The target was the HutD protein from Bacillota.

Target sequence: MNMTYEIELIKKHQLQTNRWSGGTTTQLAIYPKDAIYSNEGNFTWRLSSARVEVEESVFTPLPNIQRVLMIIEGELLLQHQGHHKSILKPFDQDRFSGSWTTKSVGF

Starting nanobody, numbered sequentially along the chain: QVQLVESGGGLVQSGDSLRLSCTASGRRSSFYVMGWYRQAPGKRRELVADITSDGSIRYADSVKGRFTISRDNTKDTVYLQMNSLKPEDTAVYYCNANENQPDGAYWGKGTQVTVSS

Predicted starting complex, target first:
């Protein structure tokens, strides 16, 4: 089966940033491009960036989604209940299931 | 489970006013941020206004001075008063509510606002 591809250019001024009690989250891209992000919505993959201004956060569960988190600034301890812990420095990555109970602690 | 229900959309003429409301239902105690986004055909969804539980407000530049957001925390309800409506305000308006988590966003199904000249 031959696959074609499409290129989607998304400029900075097109980005959507949501506020929450501990910071902001900017959606950078979502596929399909018409998908609406929600805990119950259908999407194949999503890229987001968060500015976290609190020391601790509990991640929203995303059943059936695999996650990769990379820290850009600061240091972070990720705690995946019943699984593993990761101490992340800038540009370190951690892979985990969205179905896990995950907590972050900033340094 | 959380549901956001919008009401108040419709067809109006340029210069008219319209008031949107959105009520959150479910067993959540409160939302830190509630607000409104809109999406016109062929465009990406954009912020219109949001408001925090402690009263901090954002407006898109295109609606400042014409739209007013408010909320009633006791009813988990957010309102958007839209005055001096223009054809460019035509869009589906979506209610949004955010909790205390980076990806904890909820969205309504949207209400159509159409402004004719």
């Amino acid at each position: 089966m031959n696959m074609t591809y499409e290129i989607e250019l998304i400029k900075k001024h097109q980005l959507q940033t949501n506020r929450w009690s501990g910071g902001t989250t900017t959606q950078l891209a979502i596929y399909p491009k018409d998908a609406i992000y929600s805990n119950e919505g259908n999407f194949t993959w999503r890229l987001s960036s968060a500015r976290v201004e609190v020391e601790e956060s509990v991640f929203t569960p995303l059943p059936n989604i695999q996650r990769v988190l990379m820290i850009i600034e600061g240091e972070l301890l990720l705690q995946h209940q019943g699984h593993h812990k990761s101490i992340l420095k800038p540009f370190d990555q951690d892979r985990f299931s969205g179905s896990w109970t995950t907590k972050s602690v900033g340094f | 489970q959380v549901q956001l229900v919008e009401s108040g959309g419709g067809l109006v003429q340029s210069g008219d006013s319209l008031r949107l409301s959105c009520t959150a239902s479910g067993r959540r105690s409160s939302f830190y941020v509630m607000g409104w986004y809109r999406q016109a055909p062929g465009k990406r969804r954009e912020l219109v206004a949001d408001i925090t539980s402690d009263g901090s407000i954002r407006y898109a530049d295109s609606v400042k001075g014409r739209f007013t957001i408010s909320r009633d925390n006791t009813k988990d309800t957010v309102y958007l008063q839209m005055n001096s409506l223009k054809p460019e305000d035509t869009a589906v308006y979506y209610c949004n509510a955010n909790e205390n988590q980076p990806d904890g966003a909820y969205w309504g199904k949207g209400t159509q606002v159409t402004v004719s000249s």

All structures and binding outcomes here were computed, not measured.

## Step 1: position 56

With Ser56 to Leu in the binder's CDR2, predicted binding fell. Serine had hydrogen-bonded to target Arg19 through its backbone and side chain. Leucine lacks the hydroxyl, a possible reason that the variant could not be placed reliably. The starting design was retained.

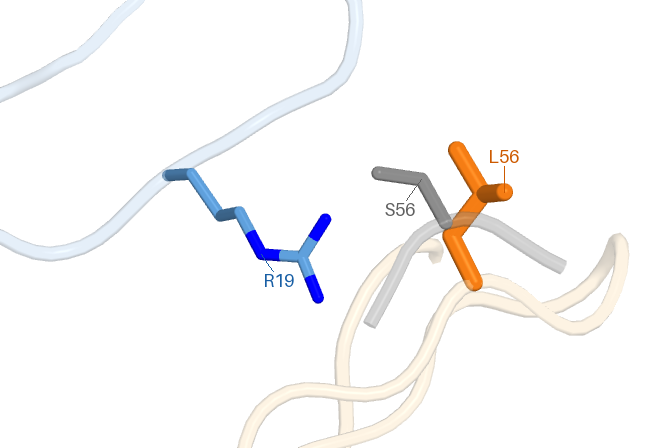
Ser56 to Leu beside target Arg19, with the old side chain gray, the new one orange and target residues blue. In every panel, a dashed line is a polar contact in that particular model; a bond that most other predictions lack is treated as absent in the text.

## Step 2: position 52

Engineering Thr52 to Trp into CDR2 made a far looser predicted partner than the starting design. Threonine had only grazed target Arg19. No dependable complex emerged with tryptophan, whose bulk may have crowded this site.

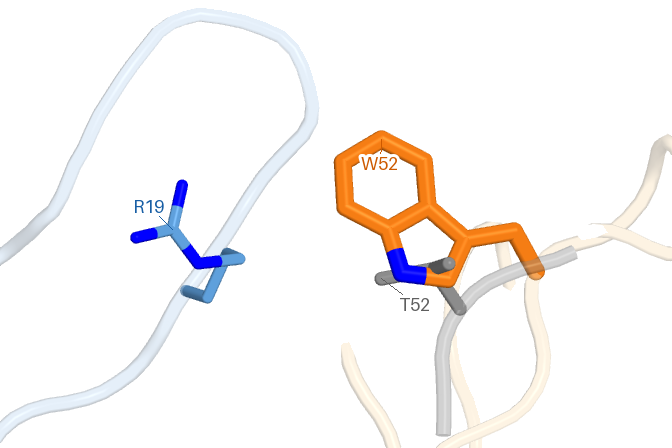
Thr52 to Trp beside target Arg19.

## Step 3: positions 51 and 52

For Ile51 to Arg with Thr52 to Tyr, the computed result was a loss relative to the starting design. Both original CDR2 residues lay at the fringe of target Arg19, and the variant's placement was uncertain. Added positive charge or added bulk could have been responsible.

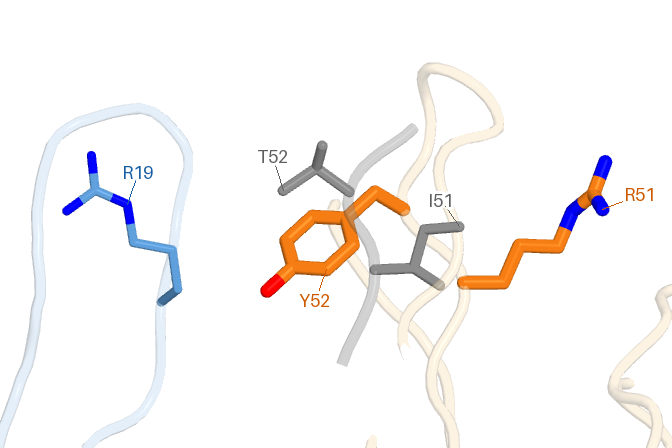
Ile51 to Arg and Thr52 to Tyr near target Arg19.

## Step 4: positions 52 and 56

Thr52 to Asn with Ser56 to Gln was a predicted loss for binding, and the starting design again stood. The model settled on no reliable arrangement. Both amides can hydrogen-bond, so polarity alone seemed insufficient beside target Arg19, where size may also have mattered.

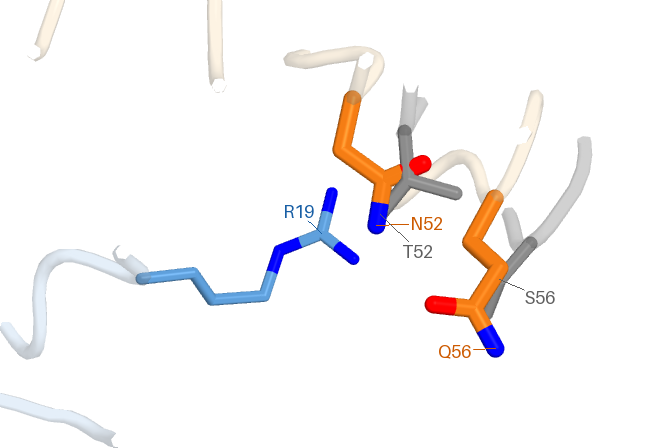
Thr52 to Asn and Ser56 to Gln near target Arg19.

## Step 5: positions 101 and 106

Gln101 to Arg with Tyr106 to Gln, both in CDR3, was predicted to bind more tightly and became the best design so far. Arginine kept glutamine's hydrogen bond to target Thr60 and also lay against target Val58 and Thr60. Position 106 gave up a marginal contact with target Asn39, while binder Asn100 gained a hydrogen bond to target Ser21. The added packing plausibly helped, but neither mutation was tested alone.

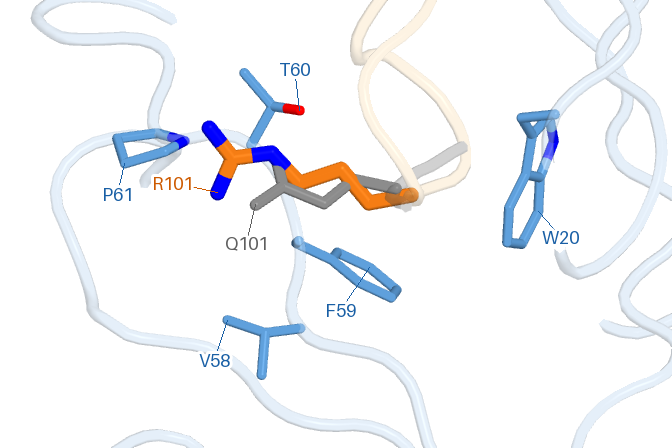
Gln101 to Arg among target Trp20, Val58, Phe59 and Thr60.

## Step 6: positions 58 and 103

With Arg58 to His in CDR2 and Asp103 to Leu in CDR3, predicted binding fell sharply. Arg58 had hydrogen-bonded to the backbone of target Thr17 and rested against target Arg19 despite their like charges. Asp103 had formed salt bridges with target Arg46 and Arg67, which leucine cannot make. The variant's position was unresolved, and either change could have contributed.

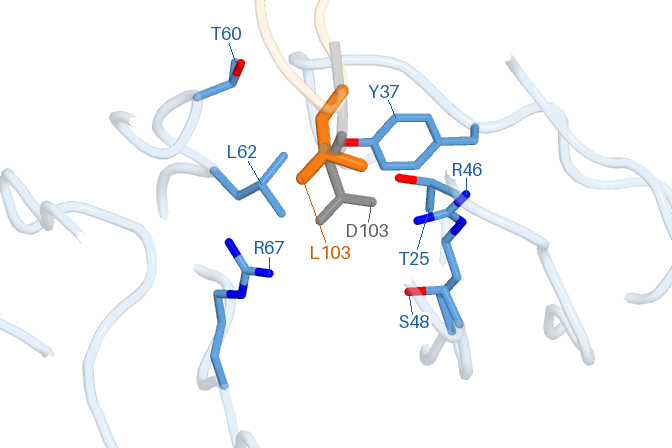
Asp103 to Leu near target Tyr37, Arg46 and Arg67.

## Step 7: positions 32 and 104

Introducing Tyr32 to Ile in CDR1 and Gly104 to Gln in CDR3 gave a much looser predicted partner, with no trustworthy pose. Tyr32 had covered target Trp20 and Ser21, while Gly104 had skimmed target Thr60. Losing the aromatic face or glycine's flexibility may have been costly.

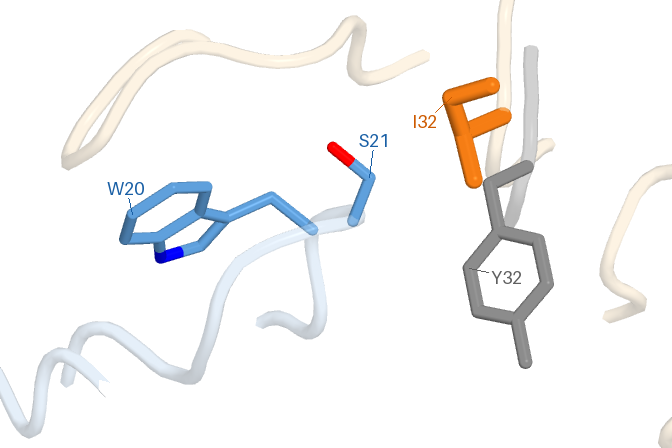
Tyr32 to Ile beside target Trp20 and Ser21.

## Step 8: position 100

For Asn100 to Lys in CDR3, the computed result was a large loss relative to the best design so far. Lysine still touched target Ser21, but a backbone hydrogen bond replaced asparagine's side-chain bond. Binder Asn98 and Asp103 lost hydrogen bonds to target Arg19 and Thr60, respectively, suggesting that the loop had been unsettled despite new contacts elsewhere.

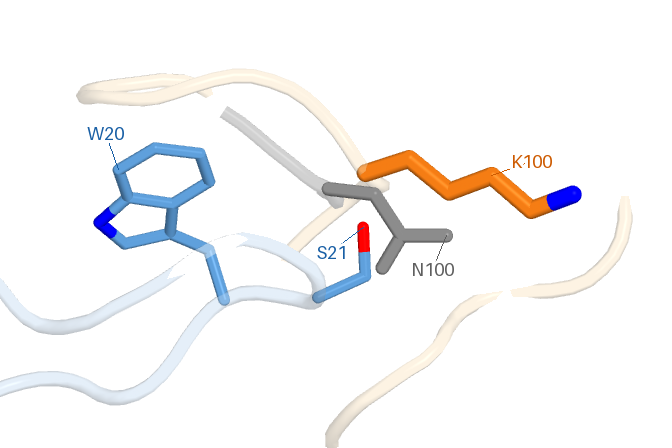
Asn100 to Lys beside target Trp20 and Ser21.

## Step 9: position 103

Asp103 to Asn was a predicted loss for binding. Asparagine preserved the backbone hydrogen bonds to target Tyr37 and Thr60, but the salt bridges to target Arg46 and Arg67 gave way to a hydrogen bond with Arg46. Because the side chains are similar in shape, the negative charge probably mattered in this pose.

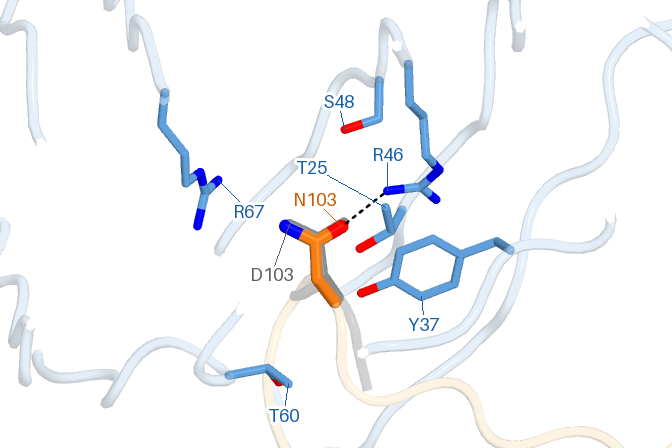
Asp103 to Asn near target Tyr37, Arg46, Thr60 and Arg67.

## Step 10: position 33

Val33 to Ala in CDR1 was predicted to bind more tightly than the best design so far and was carried forward. Alanine still touched target Arg19, and binder Tyr32 and Asn98 now also leaned against it, although Asn98 lost its hydrogen bond there. The smaller side chain may have let its neighbors approach.

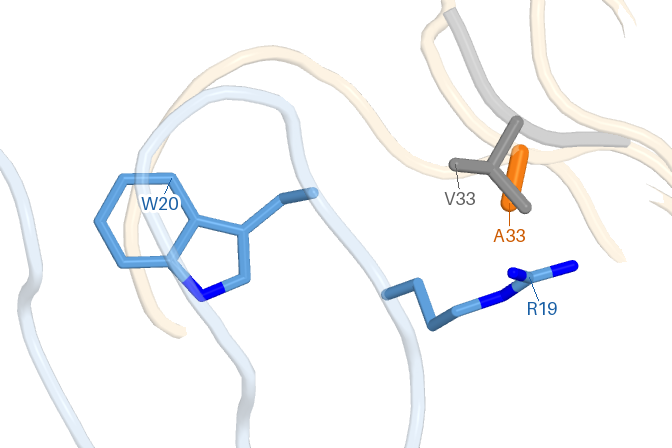
Val33 to Ala beside target Arg19 and Trp20.

## Step 11: positions 100 and 102

With Asn100 to Asp and Pro102 to Ser in CDR3, predicted binding fell. Aspartate added backbone hydrogen bonds to target Ser21, while serine hydrogen-bonded to target Thr60 but gave up proline's contact with target Trp20. Binder framework Tyr37 lost its hold on target Gln16 and Asn18. The new polar contacts apparently did not compensate.

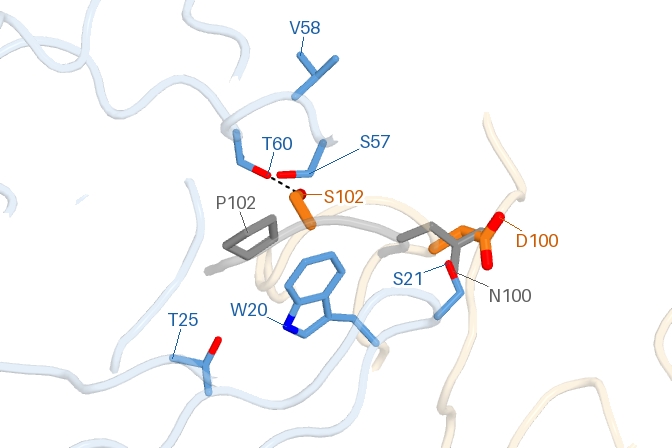
Asn100 to Asp and Pro102 to Ser near target Trp20, Ser21 and Thr60.

## Step 12: positions 33 and 57

Building in Ala33 to Ile and, in CDR2, Ile57 to Lys made a far looser predicted partner. Ile33 still met target Arg19, and Lys57 made no lasting contact. Binder Tyr32 lost its packing against Arg19 and binder Ser56 its hydrogen bonds to it. This fitted a preference for a small residue at 33, though the lysine may have contributed.

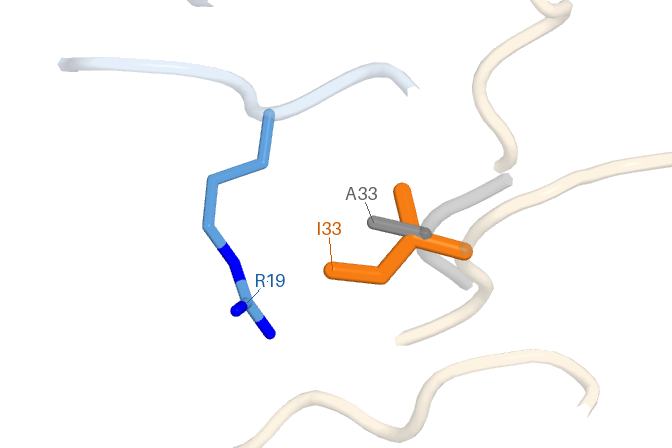
Ala33 to Ile beside target Arg19.

## Step 13: positions 101 and 102

For Arg101 to Phe with Pro102 to Gly, the computed result was a gain, making this the best design so far. The pose shifted. Whereas arginine had engaged target Thr60, phenylalanine nestled against target Trp20, Ala50 and Phe59 and bonded to Thr60 through its backbone. Glycine traded proline's contacts with target Trp20 and Thr60 for a backbone hydrogen bond to target Tyr37. A flexible neighbor may have let the ring reach this hydrophobic patch, but the effects were not separated.

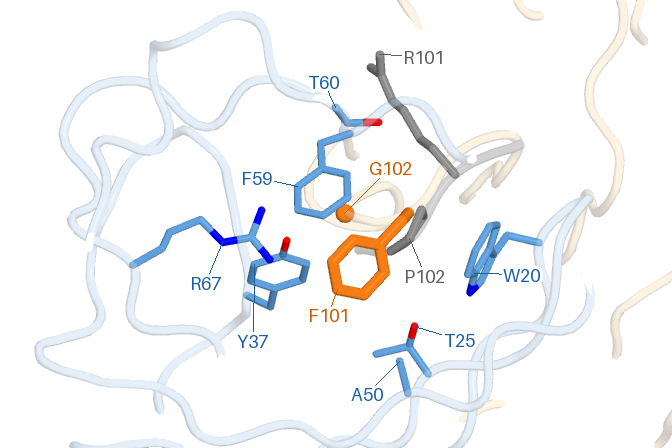
Arg101 to Phe and Pro102 to Gly among target Trp20, Tyr37, Ala50, Phe59 and Thr60.

## Step 14: positions 102 and 105

Gly102 to Pro with Ala105 to Thr in CDR3 was a large predicted loss. Proline contacted target Thr25 and Phe59 in place of glycine's bond to target Tyr37. Alanine had fitted against target Tyr37, Ser38 and Asn39, pairing with the Asn39 backbone, but threonine kept only Tyr37. Binder Asp103 regained a salt bridge to target Arg46, evidently without rescuing the design.

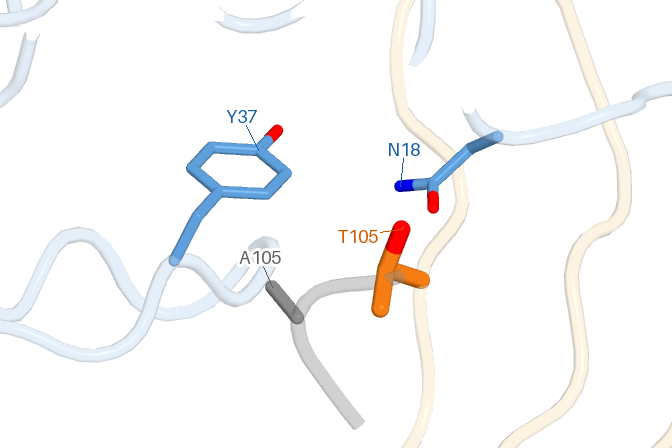
Ala105 to Thr near target Asn18 and Tyr37, with the old binder laid onto the new pose.

## Step 15: positions 101 and 105

Phe101 to Arg with Ala105 to Thr was predicted to bind more loosely than the best design so far. Arginine merely brushed target Trp20, Ser21 and Val58, forfeiting the ring's packing. Threonine kept the backbone pairing with target Asn39 but packed only against target Tyr37. Either loss could have explained the result.

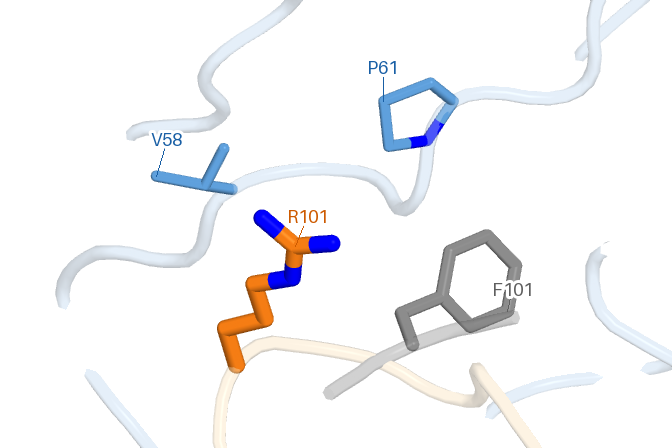
Phe101 to Arg near target Val58 and Pro61, with the old binder laid onto the new pose.

## Step 16: positions 32 and 101

With Tyr32 to Ser and Phe101 to His, predicted binding dropped steeply. Serine hydrogen-bonded to target Ser21 but lost tyrosine's contact with target Arg19. Histidine still met target Trp20 and Phe59 but no longer held target Ala50 or Thr60. The salt bridge from binder Arg44 to target Glu8 also disappeared. Smaller, more polar residues seemed to fill these sites less well.

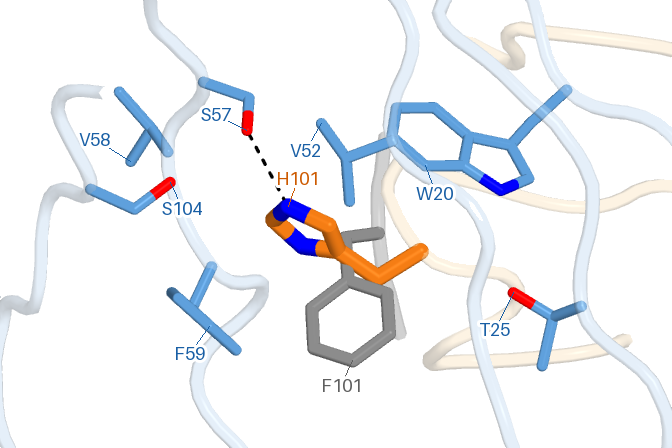
Phe101 to His among target Trp20, Ser57, Val58 and Phe59.

## Step 17: positions 100 and 105

Adding Asn100 to Lys and Ala105 to Thr gave a much looser predicted partner. Lysine, replacing a now marginal asparagine, took up backbone bonding with target Ser21 while binder Glu99 lost it. Threonine again lost alanine's packing against target Ser38 and Asn39. Lysine had been unfavorable alone in step 8, whereas threonine was never tested alone.

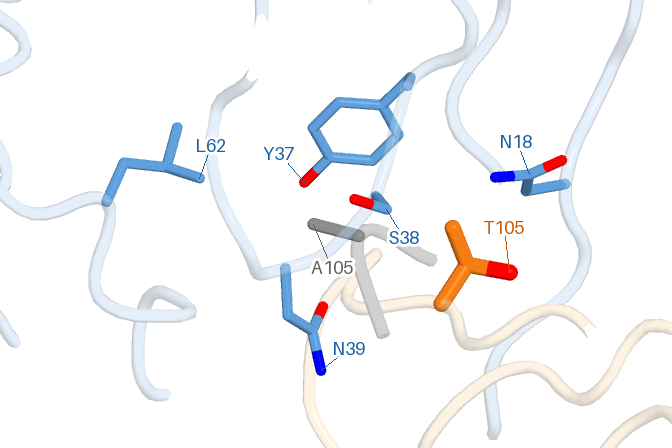
Ala105 to Thr near target Tyr37, Ser38 and Asn39.

## The final design and the target's preferences

The best design overall came from step 13 and carried Val33 to Ala, Gln101 to Phe, Pro102 to Gly and Tyr106 to Gln. It was predicted to bind far better than the start, with a confidently modelled interface.

Final sequence: QVQLVESGGGLVQSGDSLRLSCTASGRRSSFYAMGWYRQAPGKRRELVADITSDGSIRYADSVKGRFTISRDNTKDTVYLQMNSLKPEDTAVYYCNANENFGDGAQWGKGTQVTVSS

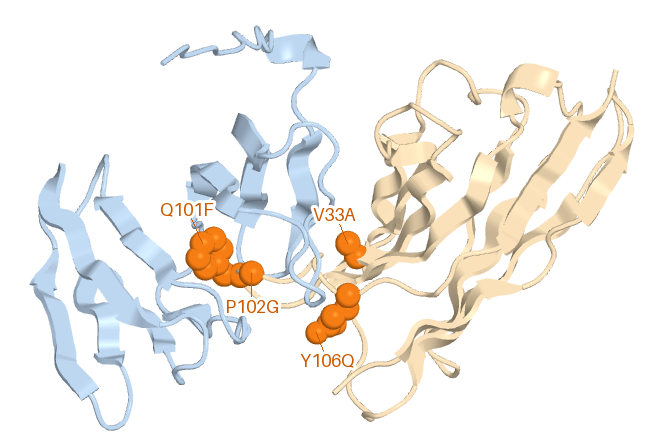
The whole final complex, with the target pale blue, the binder pale orange and side chains differing from the start as orange spheres.

Around target Arg19, the predictions favored an aromatic Tyr32, a small Ala33 and compact, polar Thr52 and Ser56, alongside the binder's Asp50 salt bridge. In CDR3, they favored hydrophobic Phe101 against target Trp20, Ala50 and Phe59, paired with flexible Gly102, and small Ala105 against target Tyr37 to Asn39. Aspartate was preferred at 103, although in the final pose it bonded to target Thr60 instead of the arginines. Binder Glu99 and framework residues Tyr37, Arg44, Arg45 and Trp107 supplied further contacts but were never varied.

The predictions argued against larger side chains at binder positions 52 and 56, lysine at 100 and removal of the charge at 103. Less certainly, because these mutations came in pairs, they disfavored replacing Tyr32 or Phe101 and putting threonine at 105.